# Fitting an antibody to a DUF7674 protein

The starting design is an antibody Fv that sits against a mostly helical surface of its target, a DUF7674 domain-containing protein from Rhodobacterales. All structures and binding effects here are computed predictions, not measurements.

Target: MLTQFTLLDDLRATCPDFAPQIDAFVALYGPRPDLPLYLLMGDLVVTCSQRLAAGHEDGVQRLFDQIERWIATGDRYVHDLAIAGFLEDAQNANLHRGTAPADFLRFLGPRSARSWQHVQAFWTRGMPIPRE

Starting design: VH: EVQLQESGPSLVKPSQTLSLTCSVTGDSITSDDWSWIRKFPGNKLEYMGYISFDGSTNYHPSLKSRISITRDTSKNQHYLQLSSVTTEDTATYYCANGDFDYWGEGTLVTVSA VL: DIVLTQSPATLSVTPGDSVSLSCRASQSISILLHWYQQKSHESPRLLIKYVDVRESGIPSRFSGSGSGTDFTLSINSVETEDFGMYFCQQDRFWPTTFGGGTKLEIK

Predicted starting complex, target first:
């Protein structure tokens, strides 16, 4: 099971395009057990937007596939990080660089798409993001 | 423990509407998505569609003109209607949750004159 | 629609044998491939999600592998309770589709 302590090594292996960004993040904030992973999620969203605007979709799709996997198989921390960290930031237009939140929809798997709808309801209607 | 149970008639005549109920216990139907799947003779499974936690629906394109999935949150039930049935709609019908980790027992519906 | 082709259609084995069941997708579905077991007169039961993650309560003799278009379900040392139908399912692309199944039966 993925935990906050194993996540970055797993992400380096599954999404090698993002490994340099992860290494730079760790160099800036580490070494410590409580790395600010929610900040990293915002950084990853910005990078996904930049890559998509430049026509580089393969790495973006791989990252979104891992977000789907985090939601489905991660512990509570990783599950919440994927939804309230990554998906919430992905819907924040201020983090987009030449894209819009809707441009990410085609990369979502079914669990991340459902979570996306819940996050979207939070932004538009003030509804809480459901857990589980 | 979440449990699902299908109910409805086991025999339907061609051109009629097939109507099934899925009763859910152990969780609220507003906390998940709910799907209908059918299994034809010969073991072929077909995903029919779902109703989301917020009441919106998505249907298999081949069924879109004759399928309706609805719910009653006060009864904690969701419903399948399939209109204009033919003998090719004979199948075992299952309801399941969004992640398919909970399934009903299934109900055989035979379409025959 | 994404076609999932399962092979072989039937596997006849003796309890204790180890087997592999194949699922091939008509185009890449990444890691969004799931495996189900259905015994006679029972509902489908989720075994493995996202290629290789066992559902709670599934014995460790079941394992999955693959990515993209080629996927395998492995059963190490088949037990008598394992006989039945096995289906793969993809949910990367709408509509969700299932494979035609592999029947695991006693030799």

Residues are numbered sequentially along each chain, not by an antibody convention. Heavy-chain Asp32, Asp33 and Asp99 form salt bridges with target Arg114, and Asp99 also pairs with target Arg111. The light chain meets the target from Gln61 to Thr73 and at Pro110. Each candidate is built from, and compared with, the template: the best design so far.

## 1. Heavy-chain F53Y

Heavy-chain Phe53, in CDR-H2, rests against target Arg114, Gln117 and His118. What effect does adding a hydroxyl have on predicted binding?

Result: None. The template stays.

Tyrosine keeps only the Arg114 contact, a loss that seems tolerable in this setting.

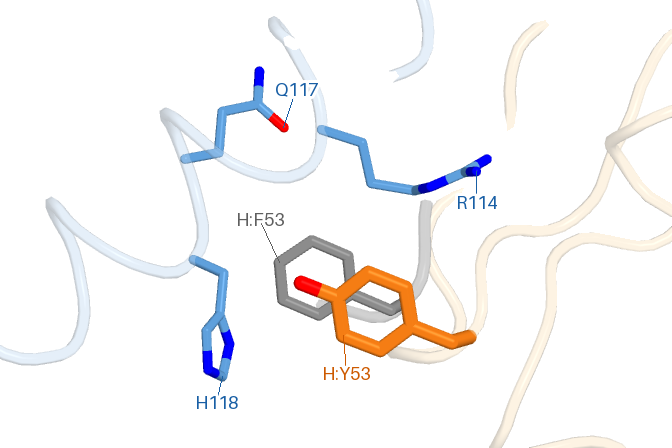
Heavy-chain F53Y (old side chain gray, new orange) with target Arg114, Gln117 and His118 (blue). These views use one predicted model apiece and draw its polar contacts as dashes; the text counts only contacts that most of the models share.

## 2. Heavy-chain D99A + light-chain I31D + D91W

Heavy-chain Asp99 pairs with target Arg111 and Arg114, while light-chain Ile31 and Asp91 touch target Arg69 and Pro110, respectively. Should these substitutions go forward?

Result: No; predicted binding falls sharply.

The candidate cannot be placed reliably. Removing two carboxylates near the target's arginines may be costly, but no substitution can be singled out.

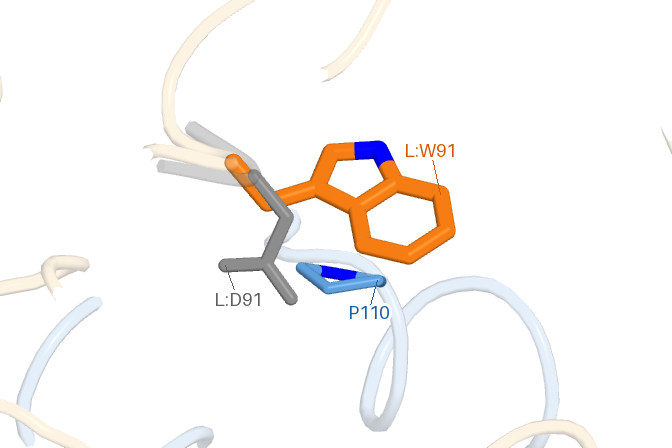
Light-chain D91W, overlaid on the template's pose, with target Pro110.

## 3. Light-chain R92H

Light-chain Arg92, in CDR-L3, hydrogen-bonds to target Gln61. Which way does histidine move binding, if at all?

Result: Steeply downward, in the prediction.

No dependable pose emerges. Histidine, shorter and mostly neutral, probably cannot replace arginine's reach and charge.

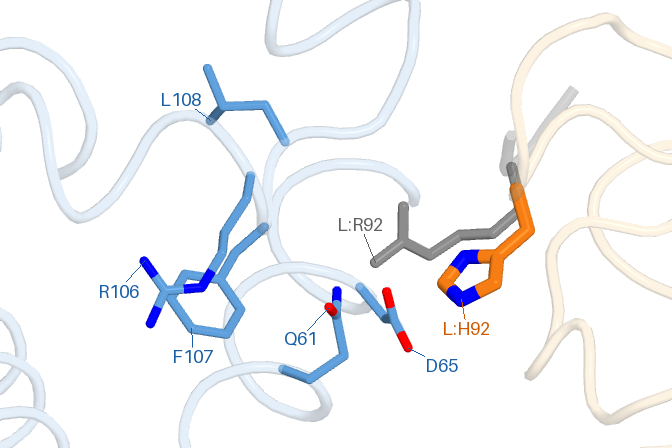
Light-chain R92H with target Gln61, Asp65 and Arg106.

## 4. Light-chain Y50M

Light-chain Tyr50, in CDR-L2, lies against target Glu68 and Ala72, hydrogen-bonding to the glutamate. What is methionine's predicted effect on binding?

Result: Improvement. Y50M enters the template.

Met50 gives up the hydrogen bond but contacts target Glu68, Arg69, Ala72 and Thr73. Light-chain Leu32 now reaches target Glu68, and light-chain Lys49 touches target Ala72 and hydrogen-bonds to its backbone. A flexible side chain may follow this helix better than a rigid ring.

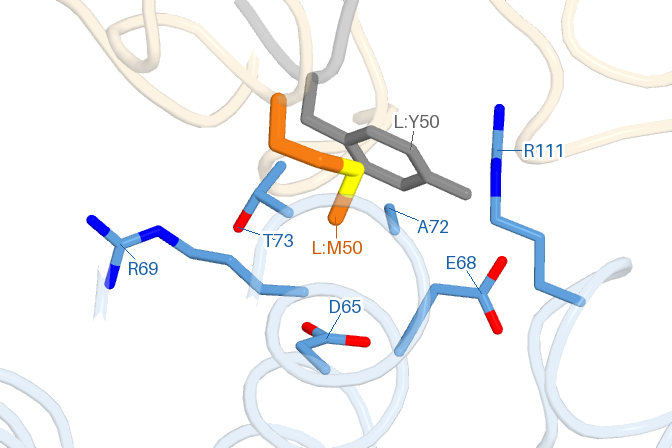
Light-chain Y50M with target Glu68, Arg69, Ala72 and Thr73.

## 5. Light-chain R92S

Serine puts a small polar group in place of light-chain Arg92, the partner of target Gln61. Is it worth adopting?

Result: No; it is expected to undermine binding.

Ser92 makes no lasting target contact, probably because it is too short. Elsewhere, heavy-chain Phe53 picks up target Met127, while a salt bridge between light-chain Asp52 and target Arg69 disappears.

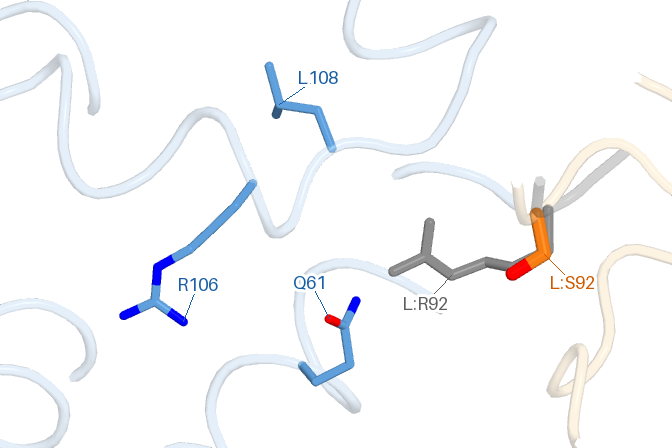
Light-chain R92S with target Gln61, Arg106 and Leu108.

## 6. Light-chain H34F

Light-chain His34, in CDR-L1, only grazes target Arg111. In which direction does phenylalanine take binding?

Result: Downward; modelled binding deteriorates.

Phe34 presses against Arg111, but light-chain Leu32 loses target Glu68. The larger, nonpolar ring may gain its contact at a neighbor's expense.

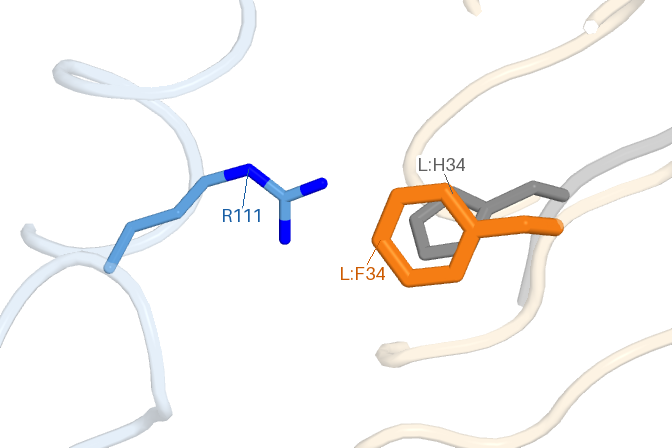
Light-chain H34F with target Arg111.

## 7. Light-chain I31T

Light-chain Ile31, in CDR-L1, leans on target Asp65 and Arg69. What is the computed consequence of threonine?

Result: Decline.

Thr31 holds neither contact, and a new backbone hydrogen bond from light-chain Met50 to target Arg69 does not compensate. Isoleucine's larger nonpolar surface probably suits the arginine's hydrocarbon stem.

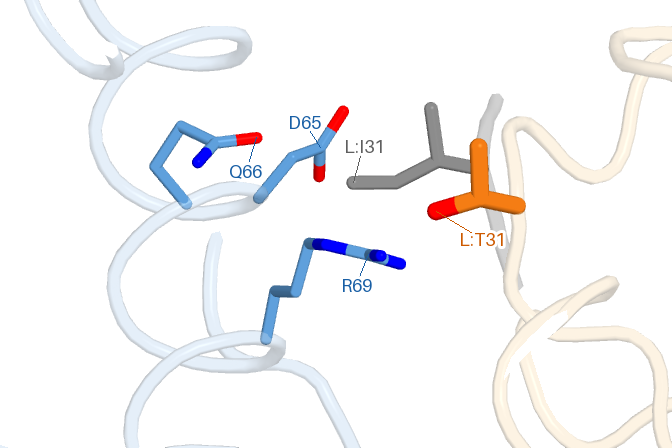
Light-chain I31T with target Asp65, Gln66 and Arg69.

## 8. Light-chain V53T

Light-chain Val53, in CDR-L2, touches target Thr73. Should threonine replace it?

Result: Yes; it is predicted to boost binding. V53T joins the template.

Thr53 keeps that contact, although light-chain Lys49 loses its packing against target Ala72 and light-chain Asp52 its salt bridge to target Arg69. A polar side chain of valine's size may suit this spot, but the contacts do not explain the gain.

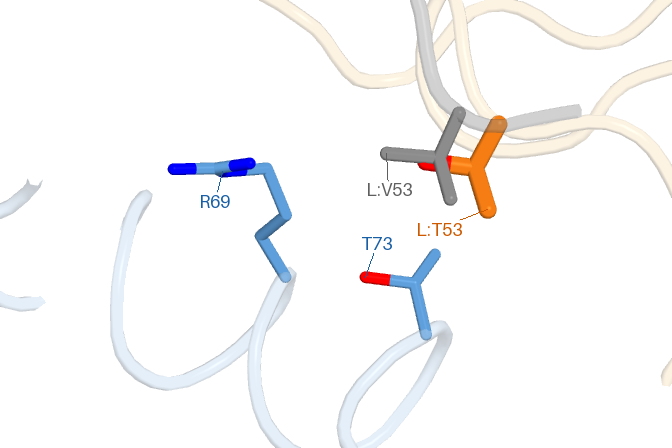
Light-chain V53T with target Arg69 and Thr73.

## 9. Light-chain L32N + M50Y + D91W

In the light chain, Leu32 touches target Glu68, Met50 lies along the same helix, and Asp91 meets target Pro110 and pairs with Arg111. Where does replacing all three send predicted binding?

Result: Far downward.

There is no trustworthy pose to inspect. Undoing the methionine substitution, removing a nonpolar contact and sacrificing a salt bridge could each contribute.

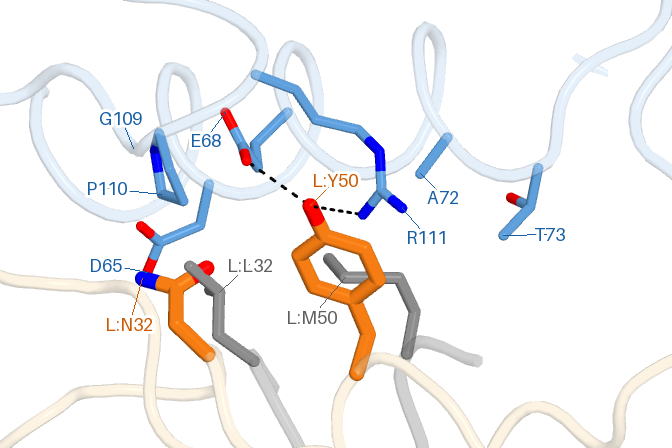
Light-chain L32N + M50Y with target Glu68, Ala72, Thr73 and Pro110.

## 10. Heavy-chain D27K + light-chain S30Y + H34Y

Heavy-chain Asp27 has no stable target contact, light-chain Ser30 hydrogen-bonds to target Asp65, and light-chain His34 brushes target Arg111. What happens to modelled binding?

Result: A large decline.

The antibody's placement becomes uncertain. Two bulky tyrosines might crowd CDR-L1, but their effects cannot be separated from the charge reversal.

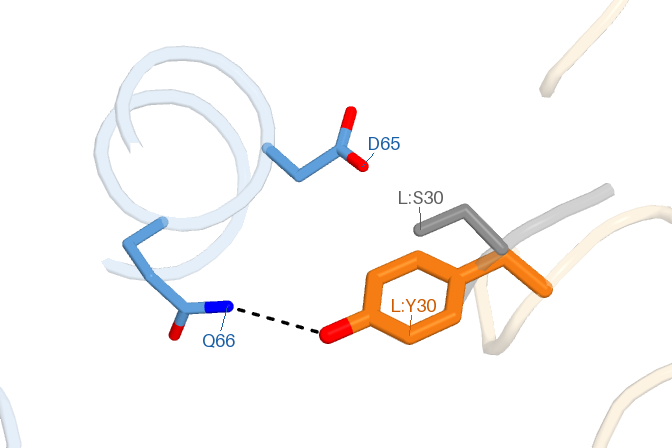
Light-chain S30Y with target Asp65 and Gln66.

## 11. Heavy-chain D54T + light-chain L32F + F93Y

Light-chain Leu32 contacts target Glu68, whereas heavy-chain Asp54 and light-chain Phe93 have no regular partner on the target. Should this set be carried forward?

Result: Yes; predicted binding improves, and all three enter the template.

Phe32 spreads across target Asp65, Glu68, Gly109 and Pro110, and light-chain Arg92 gains a salt bridge to Asp65. The other two new residues still make no consistent contact. A ring spanning two target segments is a plausible explanation, though L32F is not tested alone.

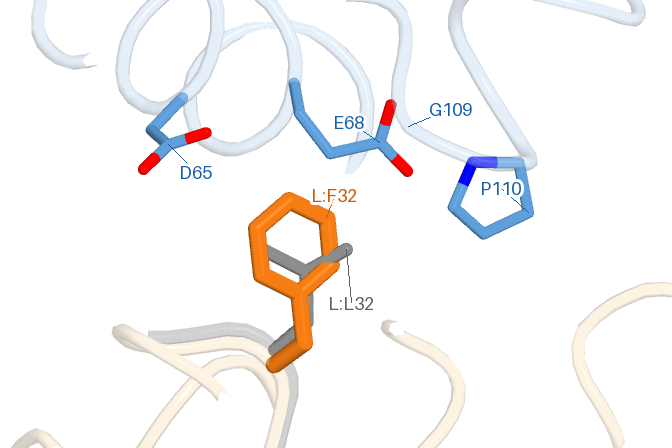
Light-chain L32F with target Asp65, Glu68, Gly109 and Pro110.

## 12. Heavy-chain S31T

Heavy-chain Ser31, in CDR-H1, has no persistent target contact. Does threonine shift binding either way?

Result: No directional change is predicted, so serine stays.

Thr31 just skims target His118, apparently too lightly to matter.

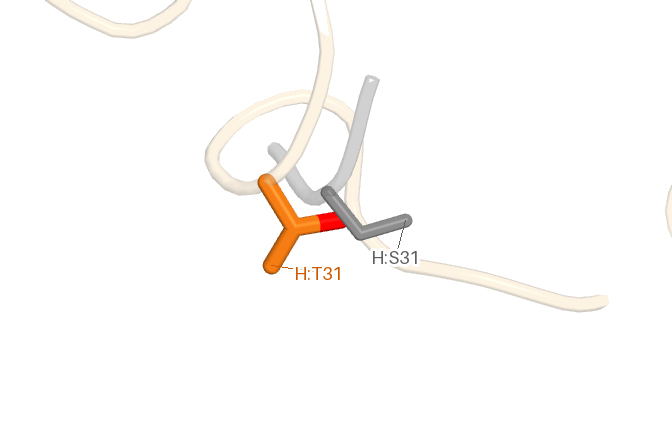
Heavy-chain S31T, with no target residue close enough to draw.

## 13. Light-chain T53L

Light-chain Thr53 sits against target Thr73. What is leucine's expected effect on binding?

Result: A steep decline.

Leu53 touches target Arg69 as well as Thr73, and light-chain Asp52 regains its salt bridge. However, light-chain Met50 loses target Ala72 and Thr73, and heavy-chain Phe53 loses target Arg114. The longer side chain may wedge the surfaces apart.

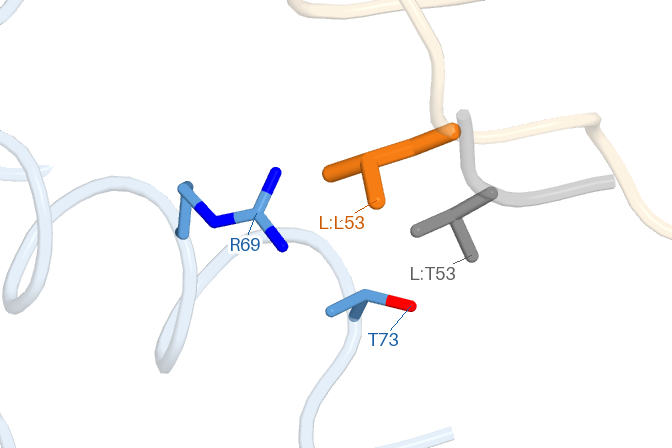
Light-chain T53L with target Arg69 and Thr73.

## 14. Light-chain I31T

In the current template, light-chain Ile31 rests only on target Arg69. Does threonine merit a place now?

Result: No; computed binding weakens again.

Thr31 fails to hold the target, and light-chain Met50 loses target Glu68. A decline in two backgrounds suggests that isoleucine's bulk is useful here.

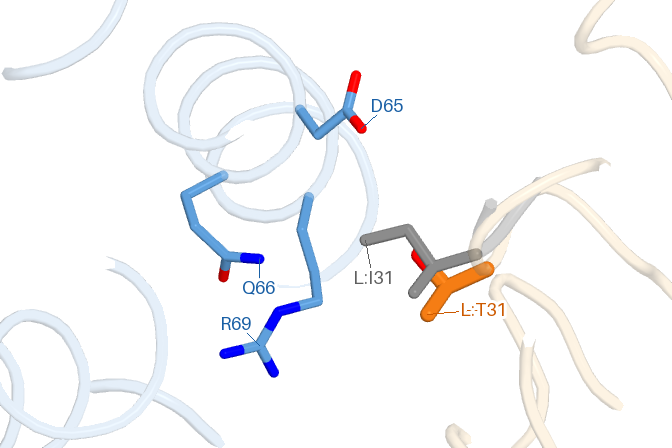
Light-chain I31T with target Asp65, Gln66 and Arg69.

## 15. Light-chain W94T

Light-chain Trp94, in CDR-L3, makes no sustained target contact. Which way does the much smaller threonine move binding?

Result: Neither way, by the prediction. The template keeps tryptophan.

Thr94 does not engage the target either, which probably explains the indifference.

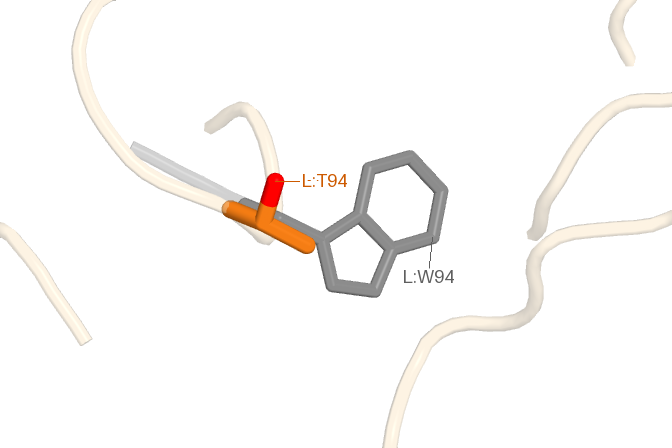
Light-chain W94T, with no target residue close enough to draw.

## 16. Heavy-chain F53Y

Heavy-chain Phe53 still lies against target Arg114, Gln117 and His118. What does tyrosine mean for predicted binding in this template?

Result: Decline.

Tyr53 touches His118 and hydrogen-bonds to its backbone, but leaves the other two. Tyrosine narrows the ring's footprint in both backgrounds, though the contacts do not show why only this one suffers.

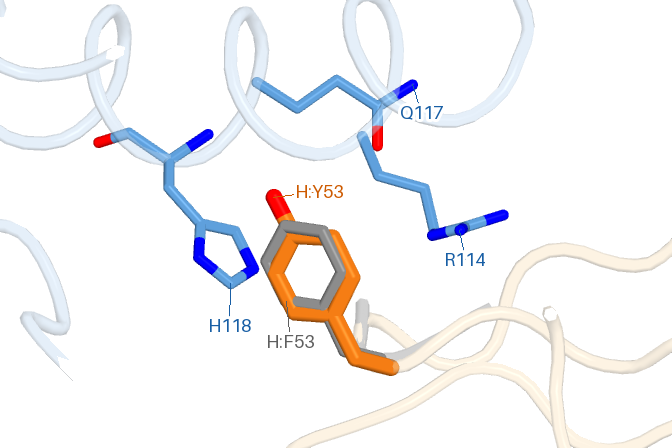
Heavy-chain F53Y with target Arg114, Gln117 and His118.

## What this target wants

The best design is candidate 11, carrying heavy-chain D54T and light-chain L32F + Y50M + V53T + F93Y. Its interface is confidently modelled, and its predicted binding is far better than the starting design's.

Final design: VH: EVQLQESGPSLVKPSQTLSLTCSVTGDSITSDDWSWIRKFPGNKLEYMGYISFTGSTNYHPSLKSRISITRDTSKNQHYLQLSSVTTEDTATYYCANGDFDYWGEGTLVTVSA VL: DIVLTQSPATLSVTPGDSVSLSCRASQSISIFLHWYQQKSHESPRLLIKMVDTRESGIPSRFSGSGSGTDFTLSINSVETEDFGMYFCQQDRYWPTTFGGGTKLEIK

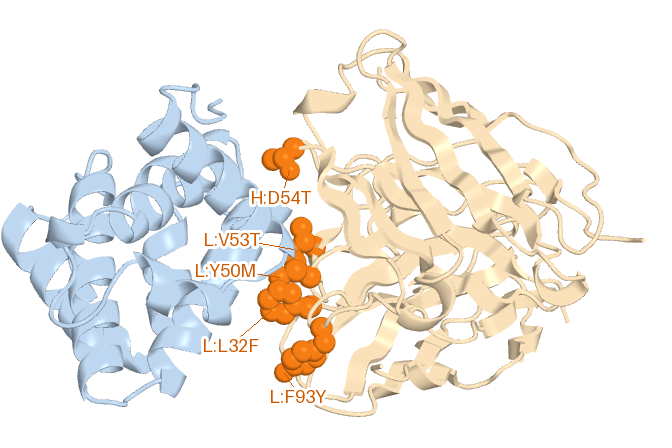
The final complex, with the target pale blue, the antibody pale orange and substituted side chains as orange spheres.

The predictions favor acidic side chains facing the target's arginines: heavy-chain Asp33 and Asp99 at target Arg114, and heavy-chain Asp99 and light-chain Asp91 at target Arg111. Nearby, phenylalanine matches or beats tyrosine at heavy-chain position 53.

Along the target helix from Asp65 to Thr73, they favor close light-chain packing: nonpolar Ile31, flexible Met50, compact, polar Thr53 and probably aromatic Phe32. Light-chain Ser30 and the long, positive Arg92 supply polar partners for target Asp65.

They disfavor shortening light-chain residues 31 or 92, enlarging light-chain residues 34 or 53, and combinations that strip out interface carboxylates. Above all, they caution against gaining one contact at the cost of the packing around it.